User: What chemical problem does small ribosomal subunit protein bS6 pose for a minibinder?

Advisor: The site is a face of beta strands and loops mixing hydrophobic and charged side chains, so a binder must cover greasy patches without stranding charges. The structures and binding effects here are a model's computed estimates, not measurements.

User: The target sequence is MTVKSYDIVIVLDPRLTENNLKDLITKSKKVISSMGGEILTEDNWGLKKLAHPIKNNRDGFYYFIKSRLDVEKIDEIKYNIRVMEGILRISIIKSNVEVVK

The starting binder is NEDYLKTLEEEYRAFKSEIENFNVEDEAARKRVLLLIIRFIAREIGVSYEDYAEELGKMSAEQLRKFVIILLIYLEGKIEEVAKELEAAQ

Folding the sequences together gives this model.
Amino acid sequence: MTVKSYDIVIVLDPRLTENNLKDLITKSKKVISSMGGEILTEDNWGLKKLAHPIKNNRDGFYYFIKSRLDVEKIDEIKYNIRVMEGILRISIIKSNVEVVK
Amino acid sequence: NEDYLKTLEEEYRAFKSEIENFNVEDEAARKRVLLLIIRFIAREIGVSYEDYAEELGKMSAEQLRKFVIILLIYLEGKIEEVAKELEAAQ
């Protein structure tokens, strides 16, 4: 079993209600945890930080999760989250944060 | 066009390689990433990358990483959009 730290960005349909967004985020975190992920930090990125320099930023609500993940579970996690209605995109990128052993 | 799509794909691979394989706190890696960002802004925004040069230079490594991740997601969507347009034009 190989566990490493990953940066996960979930892009949600910005037309959803606030409650629907919160529900989808909760469900996504449950998928991660149910597959042995250990969520370290999370951050609501919204639409705003880079919108000014990139006027054609992808339409979406951006939610960030840093998590320890089993490398073998990454594809399954992506699939289970991506198929949820209202999830536009999920990207998982290897983090360069040190992993506590 | 096909040249534009190729450019987007090359940028995506370069950004992903830098962020996944190298620590942006490494000065050489930081310079390569900043150059990639400047080229991206010049092409996608037009003329005003100098307007962002000061802001980019002030970014911490963590801020820069977040910026690159958002650019990767943008590029993923743009690549899909352009590829679909090229298919429809056949």
């Amino acid at each position: 079993m190989t566990v490493k730290s990953y940066d996960i960005v979930i892009v949600l349909d910005p037309r959803l209600t606030e409650n629907n967004l919160k529900d989808l985020i909760t469900k996504s975190k449950k998928v991660i945890s149910s597959m042995g992920g250990e969520i370290l930090t999370e951050d609501n990125w919204g639409l705003k930080k880079l919108a000014h320099p990139i006027k054609n930023n992808r339409d979406g609500f951006y939610y960030f999760i840093k998590s320890r993940l089993d490398v073998e579970k990454i594809d399954e996690i992506k699939y289970n989250i991506r198929v949820m209605e209202g999830i536009l995109r999920i990207s998982i990128i290897k983090s360069n944060v040190e992993v506590v052993k | 066009n096909e040249d534009y799509l190729k450019t987007l794909e090359e940028e995506y691979r370069a950004f992903k390689s830098e962020i996944e394989n190298f620590n942006v706190e490494d000065e050489a890696a930081r310079k390569r990433v900043l150059l990639l960002i400047i080229r991206f802004i010049a092409r996608e925004i037009g003329v005003s990358y100098e307007d962002y040069a000061e802001e980019l230079g002030k970014m911490s490594a963590e801020q820069l990483r977040k910026f690159v991740i958002i650019l990767l997601i943008y590029l993923e969507g743009k690549i899909e959009e352009v590829a679909k347009e090229l298919e429809a034009a056949q």

The first candidate mutates the binder from E to I at position 20 and I to L at position 70. E20 rests on target I93 and K94, and I70 on target W45 and L50. What does this do to binding?

Advisor: It is predicted to enhance binding, making this the reference, the best design so far. I20 forms a backbone hydrogen bond with target N96, while L70 adds target K49 and Y62 to its contacts. Leucine may fit this partly aromatic patch better, but either mutation could be responsible.

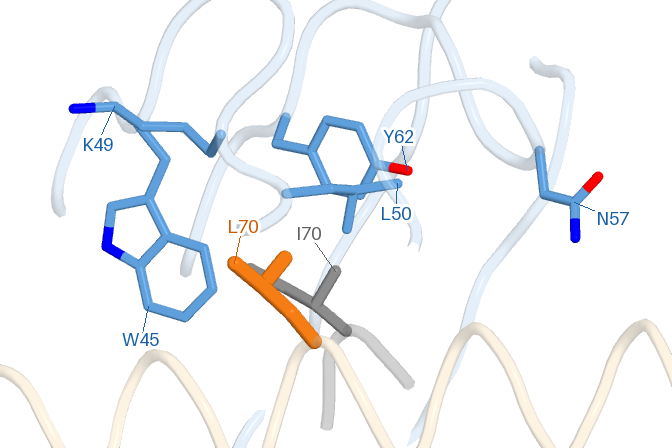
I to L at position 70 near target W45, L50 and Y62, with the old side chain gray, the new one orange and target residues blue. Throughout, dashed lines are the polar contacts of just the one model drawn; the text goes by what most predictions agree on, which may be fewer bonds.

User: How do L to V at position 70 and I to F at position 73 change binding? L70 covers that patch, and I73 touches target V9 and Y62.

Advisor: They sharply erode predicted binding, and no reliable complex emerges. Valine may be too short, or phenylalanine too bulky.

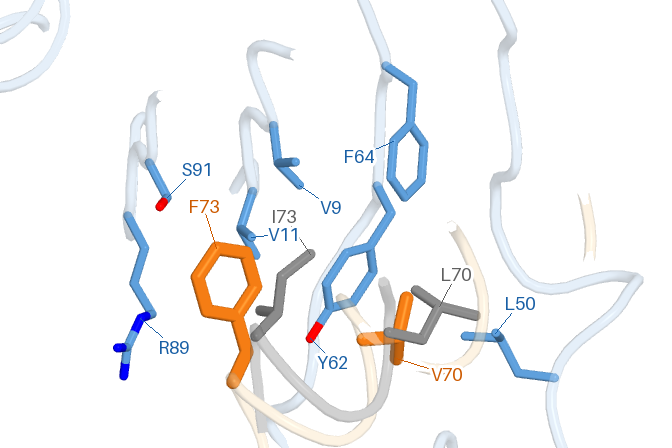
L to V at position 70 and I to F at position 73, near target V9, L50 and Y62.

User: Suppose the reference acquires Y to M at position 52 and Y to T at position 74. Y52 lies against target H52 and P53, and Y74 against target I54. Which way does binding move?

Advisor: Far downward, the model predicts. M52 finds no lasting partner and T74 only grazes target I54, so the loop probably loses its cover.

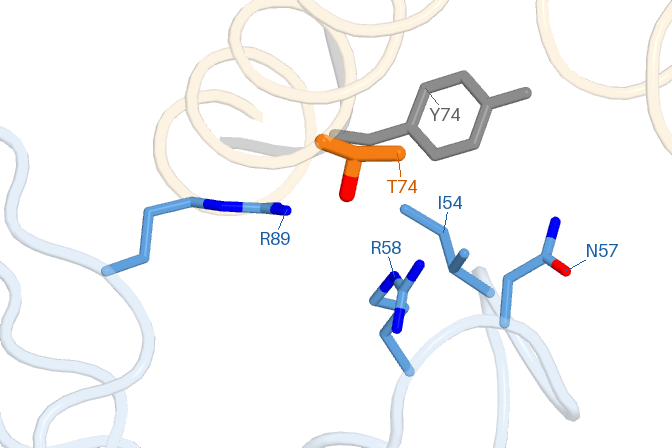
Y to T at position 74, near target I54 and R58.

User: Is binding lost with F to W at position 15, I to E at position 20 and Y to E at position 74? F15 has no stable contact, I20 meets target N96, and Y74 meets target I54.

Advisor: No, a gain is predicted, and this becomes the reference. The binder shifts, and E74 forms a salt bridge with target R58 and a hydrogen bond with target Y62. E20 hydrogen-bonds to the backbone of target K94, while W15 stays off the interface. These polar pairings plausibly help, though none is tested alone.

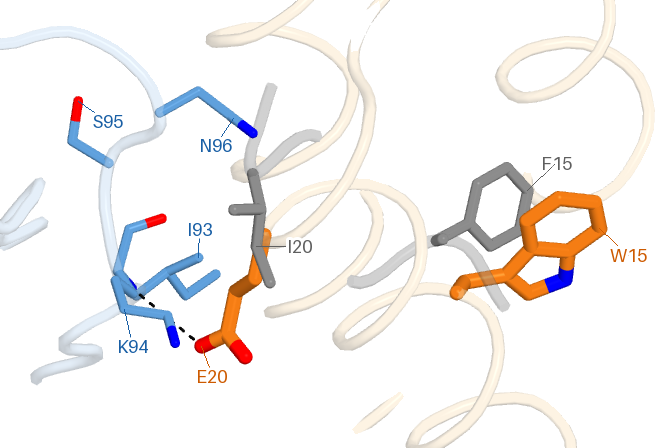
F to W at position 15 and I to E at position 20, with target I93, K94 and N96.

User: Before I order K to L at position 66 with E to D at position 74, do they hurt? Binder K66 pairs with target D43 and touches target W45 and F64; E74 holds target R58 and Y62.

Advisor: Yes, predicted binding suffers. The pose moves, L66 keeps the aromatic contacts without the salt bridge, and D74 loses its partners. Aspartate has the same charge but probably lacks the reach.

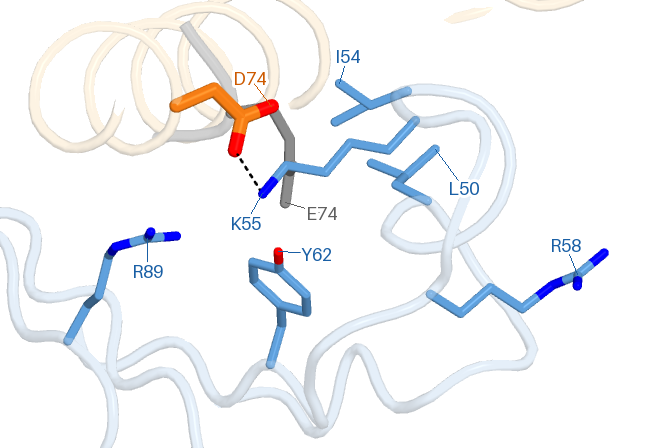
E to D at position 74, near target R58 and Y62.

User: What affinity change is expected from L to W at position 72 and I to F at position 73? L72 grazes target I93, and I73 sits on target V9, V11, R89 and S91.

Advisor: A large predicted decrease. W72 settles on target I93 and F73 adds target Y62, but the binder shifts and loses hydrogen bonds to target K94 and N96. The rings may pry it out of position.

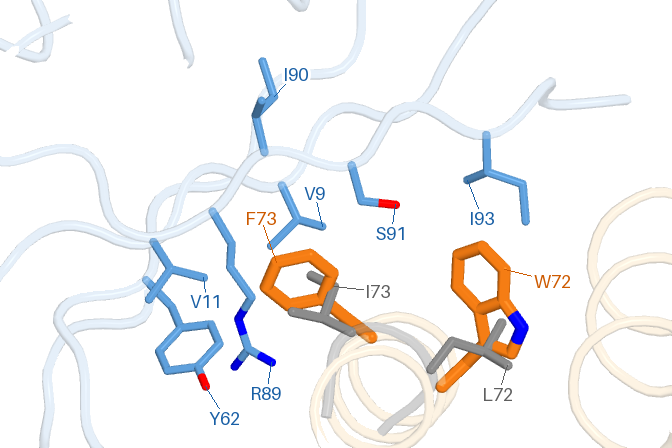
L to W at position 72 and I to F at position 73, near target V9, Y62 and I93.

User: What do N to E at position 21 and G to L at position 77 do? N21 brushes target K94 and N96, and G77 brushes target R58.

Advisor: They leave predicted binding about unchanged, so the reference stays. E21 pairs with target K94, and L77 leans on target R58 and R89. Such contacts may barely repay the cost of displacing water.

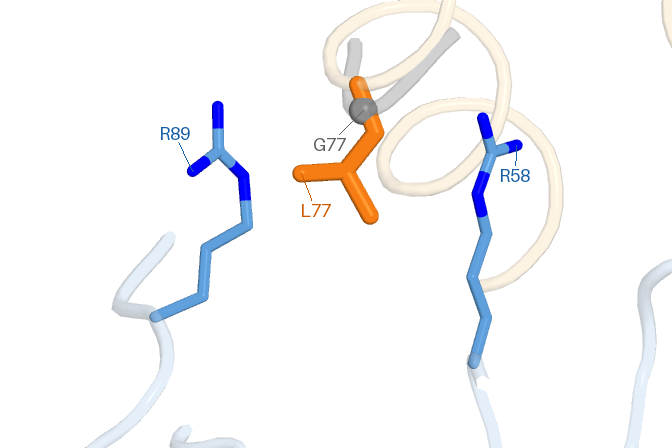
G to L at position 77, near target R58 and R89.

User: How about E to Y at position 20 with E to D at position 55? E20 holds target I93 and K94, and E55 pairs with target K48.

Advisor: They severely erode predicted binding, leaving no dependable pose. The ring may fit poorly, or the shorter acid may miss its lysine.

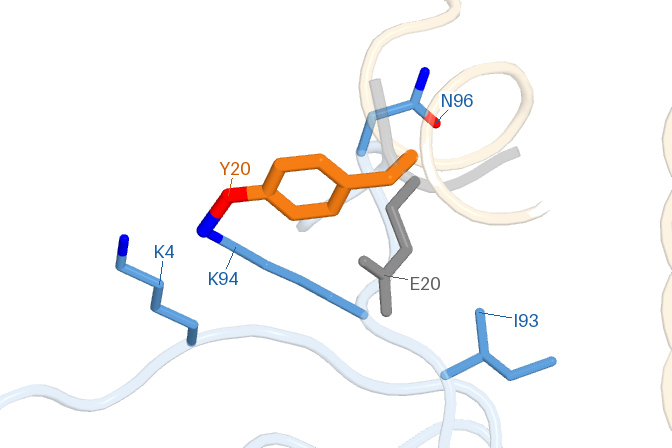
E to Y at position 20, near target I93, K94 and N96.

User: If the reference takes E to K at position 25 and I to L at position 41, where does binding go? Neither old residue has a lasting target contact.

Advisor: Upward, by prediction, so both are carried forward. K25 just reaches target V99, L41 stays off the target, and binder I73 picks up target I90. These small changes don't explain the gain.

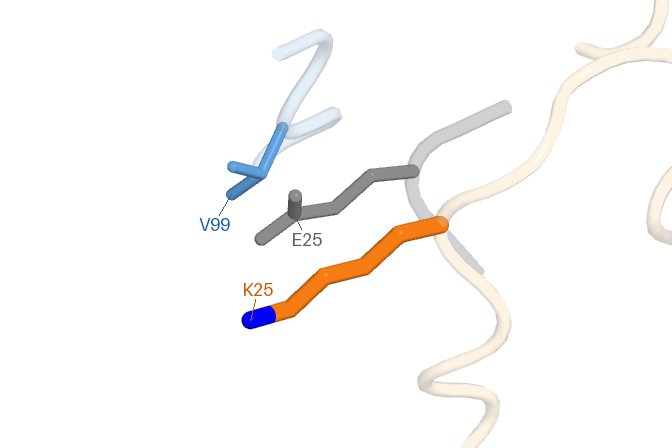
E to K at position 25, near target V99.

User: Is binding lost with V to L at position 47 and L to G at position 71? V47 touches target L50, and L71 has no stable contact.

Advisor: Yes, predicted binding declines steeply. The binder slides, putting L47 on target I54 and K55 and breaking its links to target K48 and K49. Glycine may also loosen the helix.

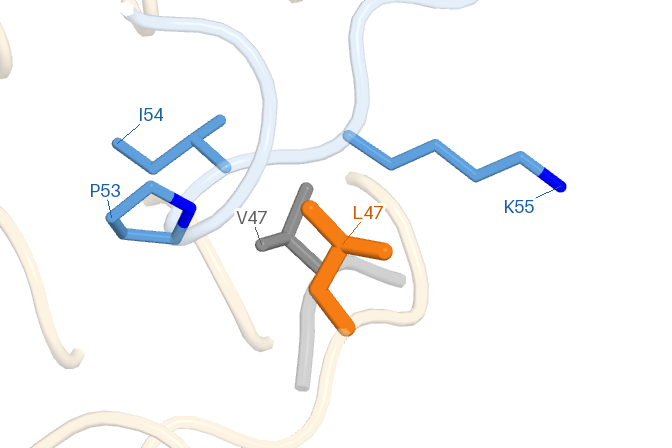
V to L at position 47 near target P53, I54 and K55, with the old binder overlaid on the new pose.

User: Would it hurt to order L to I at position 70, G to A at position 77 and E to K at position 81? L70 rests on target W45 and Y62, G77 skims target R58 and R89, and E81 pairs with target R58.

Advisor: No, the prediction is essentially neutral, and the reference stands. I70 adds target F64, A77 hardly touches, and K81 gives up the salt bridge, which suggests that pairing is dispensable.

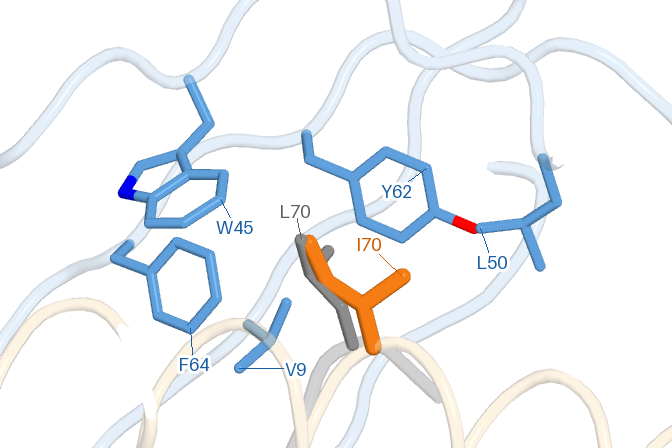
L to I at position 70, near target W45, Y62 and F64.

User: What is expected of G to A at position 46, Y to W at position 52 and R to K at position 65? G46 grazes target H52. Y52 touches target L50 and hydrogen-bonds to the target's K49 backbone, while R65 bonds to target D7 and K94.

Advisor: A large drop in predicted affinity. A46 loses touch, and W52 and K65 keep none of those bonds. Tryptophan lacks the hydroxyl and lysine lacks arginine's branched tip, either of which could matter.

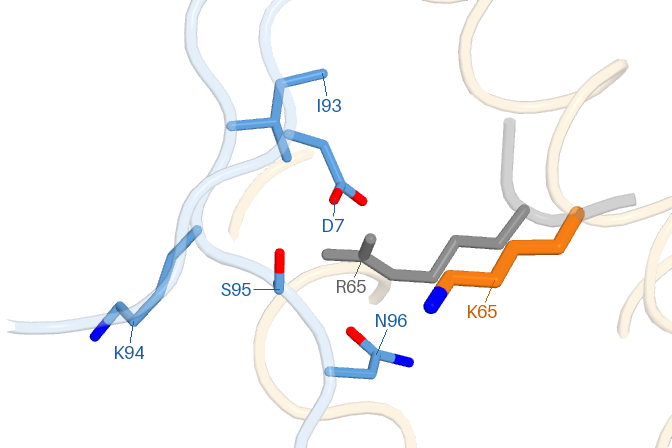
R to K at position 65, near target D7, K94 and N96.

User: What does E to D at position 11 do alongside V to L at position 47 and L to G at position 71? Only V47 has a steady contact, target L50.

Advisor: The combination greatly impairs predicted binding. The pose shifts, neither D11 nor L47 holds the target, and the links to target K48 and K49 break again. The recurring pair is the likely cause.

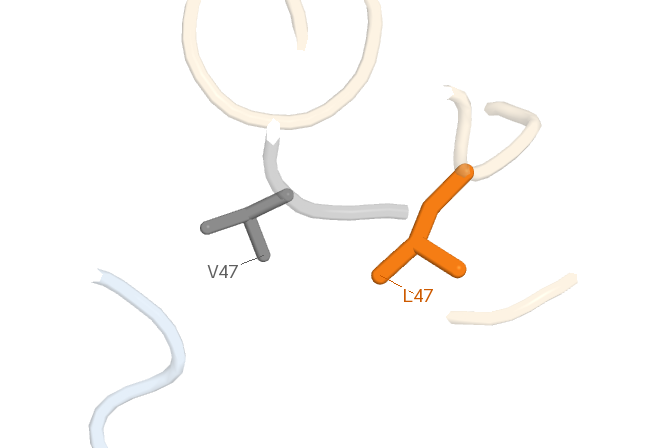
V to L at position 47, with the old binder overlaid on the new pose and no target residue close enough to draw.

User: How does binding change with L to V at position 70, E to Y at position 74 and L to Y at position 75? L70 touches target W45 and Y62, E74 bonds to target R58, Y62 and R89, and L75 has no stable contact.

Advisor: It erodes badly in the model. The binder moves, V70 trades target W45 for L47, and Y75 finds no partner. Y74 leans on target R58 but cannot balance its charge, a plausible cost.

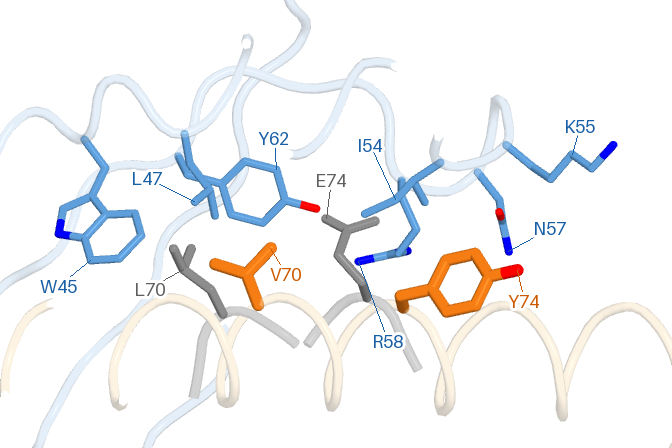
L to V at position 70 and E to Y at position 74, near target W45, R58 and Y62.

User: Which way does it move with just L to I at position 70 and G to A at position 77? L70 rests on target W45 and Y62, and G77 skims target R58 and R89.

Advisor: Probably nowhere; predicted binding stays flat and the reference remains. I70 adds target L50 and F64, and A77 meets target R89. Isoleucine seems an adequate substitute here.

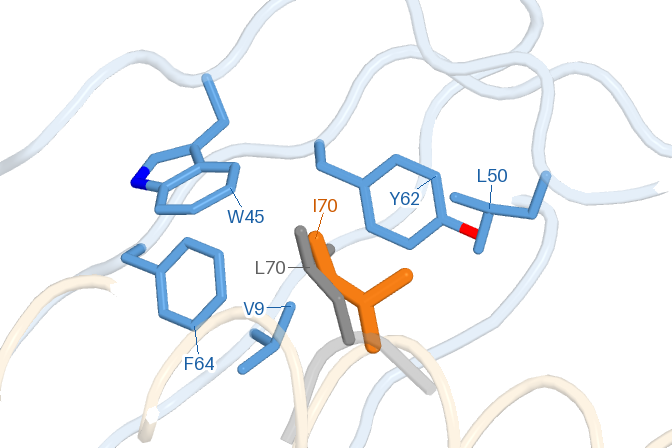
L to I at position 70, near target W45, L50, Y62 and F64.

User: Is binding lost with E to Y at position 20 and I to Q at position 45? E20 holds target I93, K94 and N96, while I45 has no lasting contact.

Advisor: Yes, a steep decline is predicted. The pose shifts, and Y20 lies along target K94 to N96 without glutamate's hydrogen bonds. Q45 stays off the target, though it might unsettle the binder's fold.

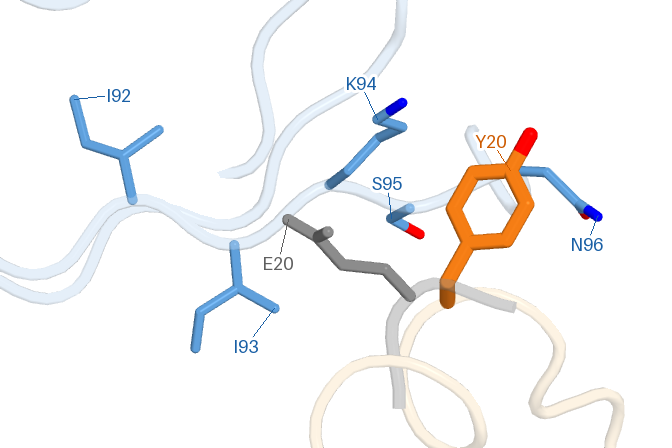
E to Y at position 20, near target K94, S95 and N96.

User: Before I order E to F at position 20 with K to T at position 78, do they hurt? E20 has those same partners, and K78 grazes target R58.

Advisor: Yes, predicted binding suffers greatly. T78 hydrogen-bonds to target R58, but F20, while keeping target I93 and N96, loses the bond to K94. Aromatics seem ill suited here, although none is tested alone.

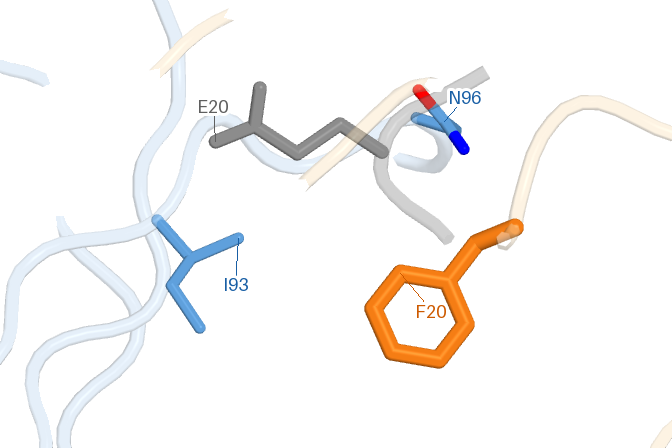
E to F at position 20 near target I93 and N96, with the old binder overlaid on the new pose.

User: What is expected of V to S at position 47, Y to F at position 52 and E to Y at position 55? V47 and Y52 touch target L50, Y52 bonds to target K49, and E55 pairs with target K48.

Advisor: Much lower predicted affinity. The binder shifts, S47 loses contact, and both rings land on target P53. Removing the hydroxyl and the charge probably frees this loop from its polar anchors.

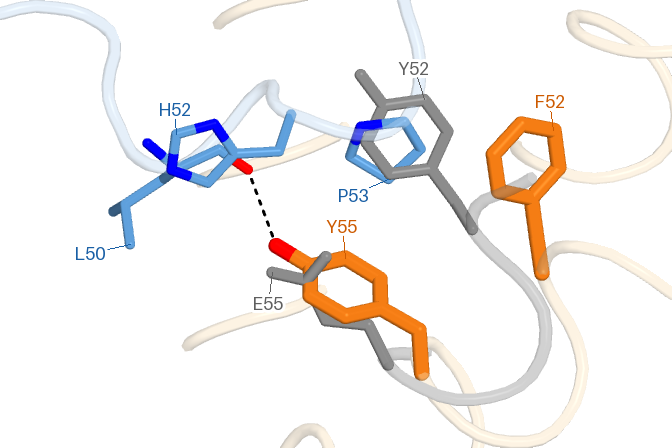
Y to F at position 52 and E to Y at position 55 near target L50, H52 and P53, with the old binder overlaid on the new pose.

User: What do I to K at position 19 and F to W at position 67 do? I19 brushes target I93 and N96, and F67 rests on target W45.

Advisor: They strongly impair predicted binding, and no trustworthy complex forms. Lysine might disturb the binder's packing, or tryptophan might crowd target W45.

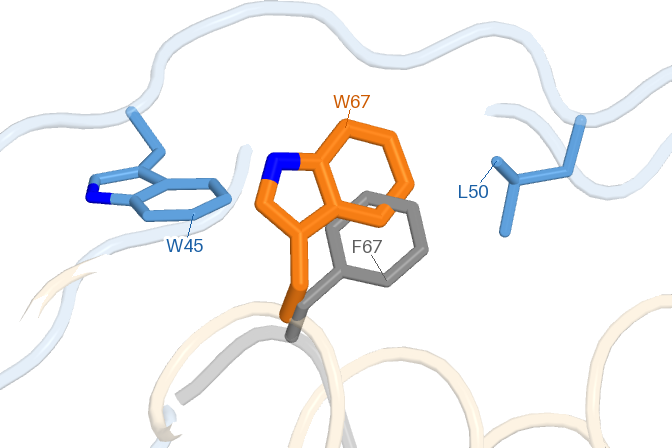
F to W at position 67, near target W45 and L50.

User: Which design is best overall?

Advisor: The reference that gained K25 and L41, which also carries W15, L70 and E74. It is predicted to bind far better than the start, with a confidently modelled interface.

Its sequence is NEDYLKTLEEEYRAWKSEIENFNVKDEAARKRVLLLIIRFLAREIGVSYEDYAEELGKMSAEQLRKFVILLLIELEGKIEEVAKELEAAQ

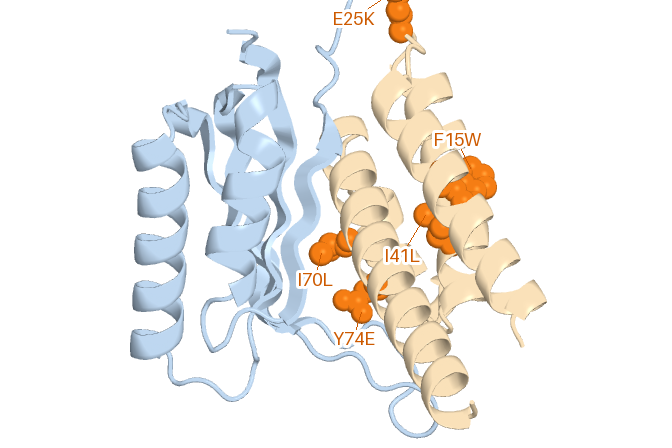
The final complex, with the target pale blue, the binder pale orange and side chains that differ from the start as orange spheres.

User: What does this target want from a binder?

Advisor: The predictions favor a hydrophobic helix face: binder F67 and leucine or isoleucine at position 70 over target W45, with I69 and I73 over target V9. Around it they favor long charged side chains, with binder E74 reaching target R58 and R89, R65 reaching target D7, K66 reaching target D43, and E55 reaching target K48. Binder V47 and Y52 hold the loop around target L50, while E20 holds target K94 and N96.

They disfavor aromatics at binder positions 20 and 73, valine at 70, glycine at 71, shortened acids at 55 and 74, and replacing V47, Y52 or R65. Each of these comes with other mutations, so the individual lessons remain inferences.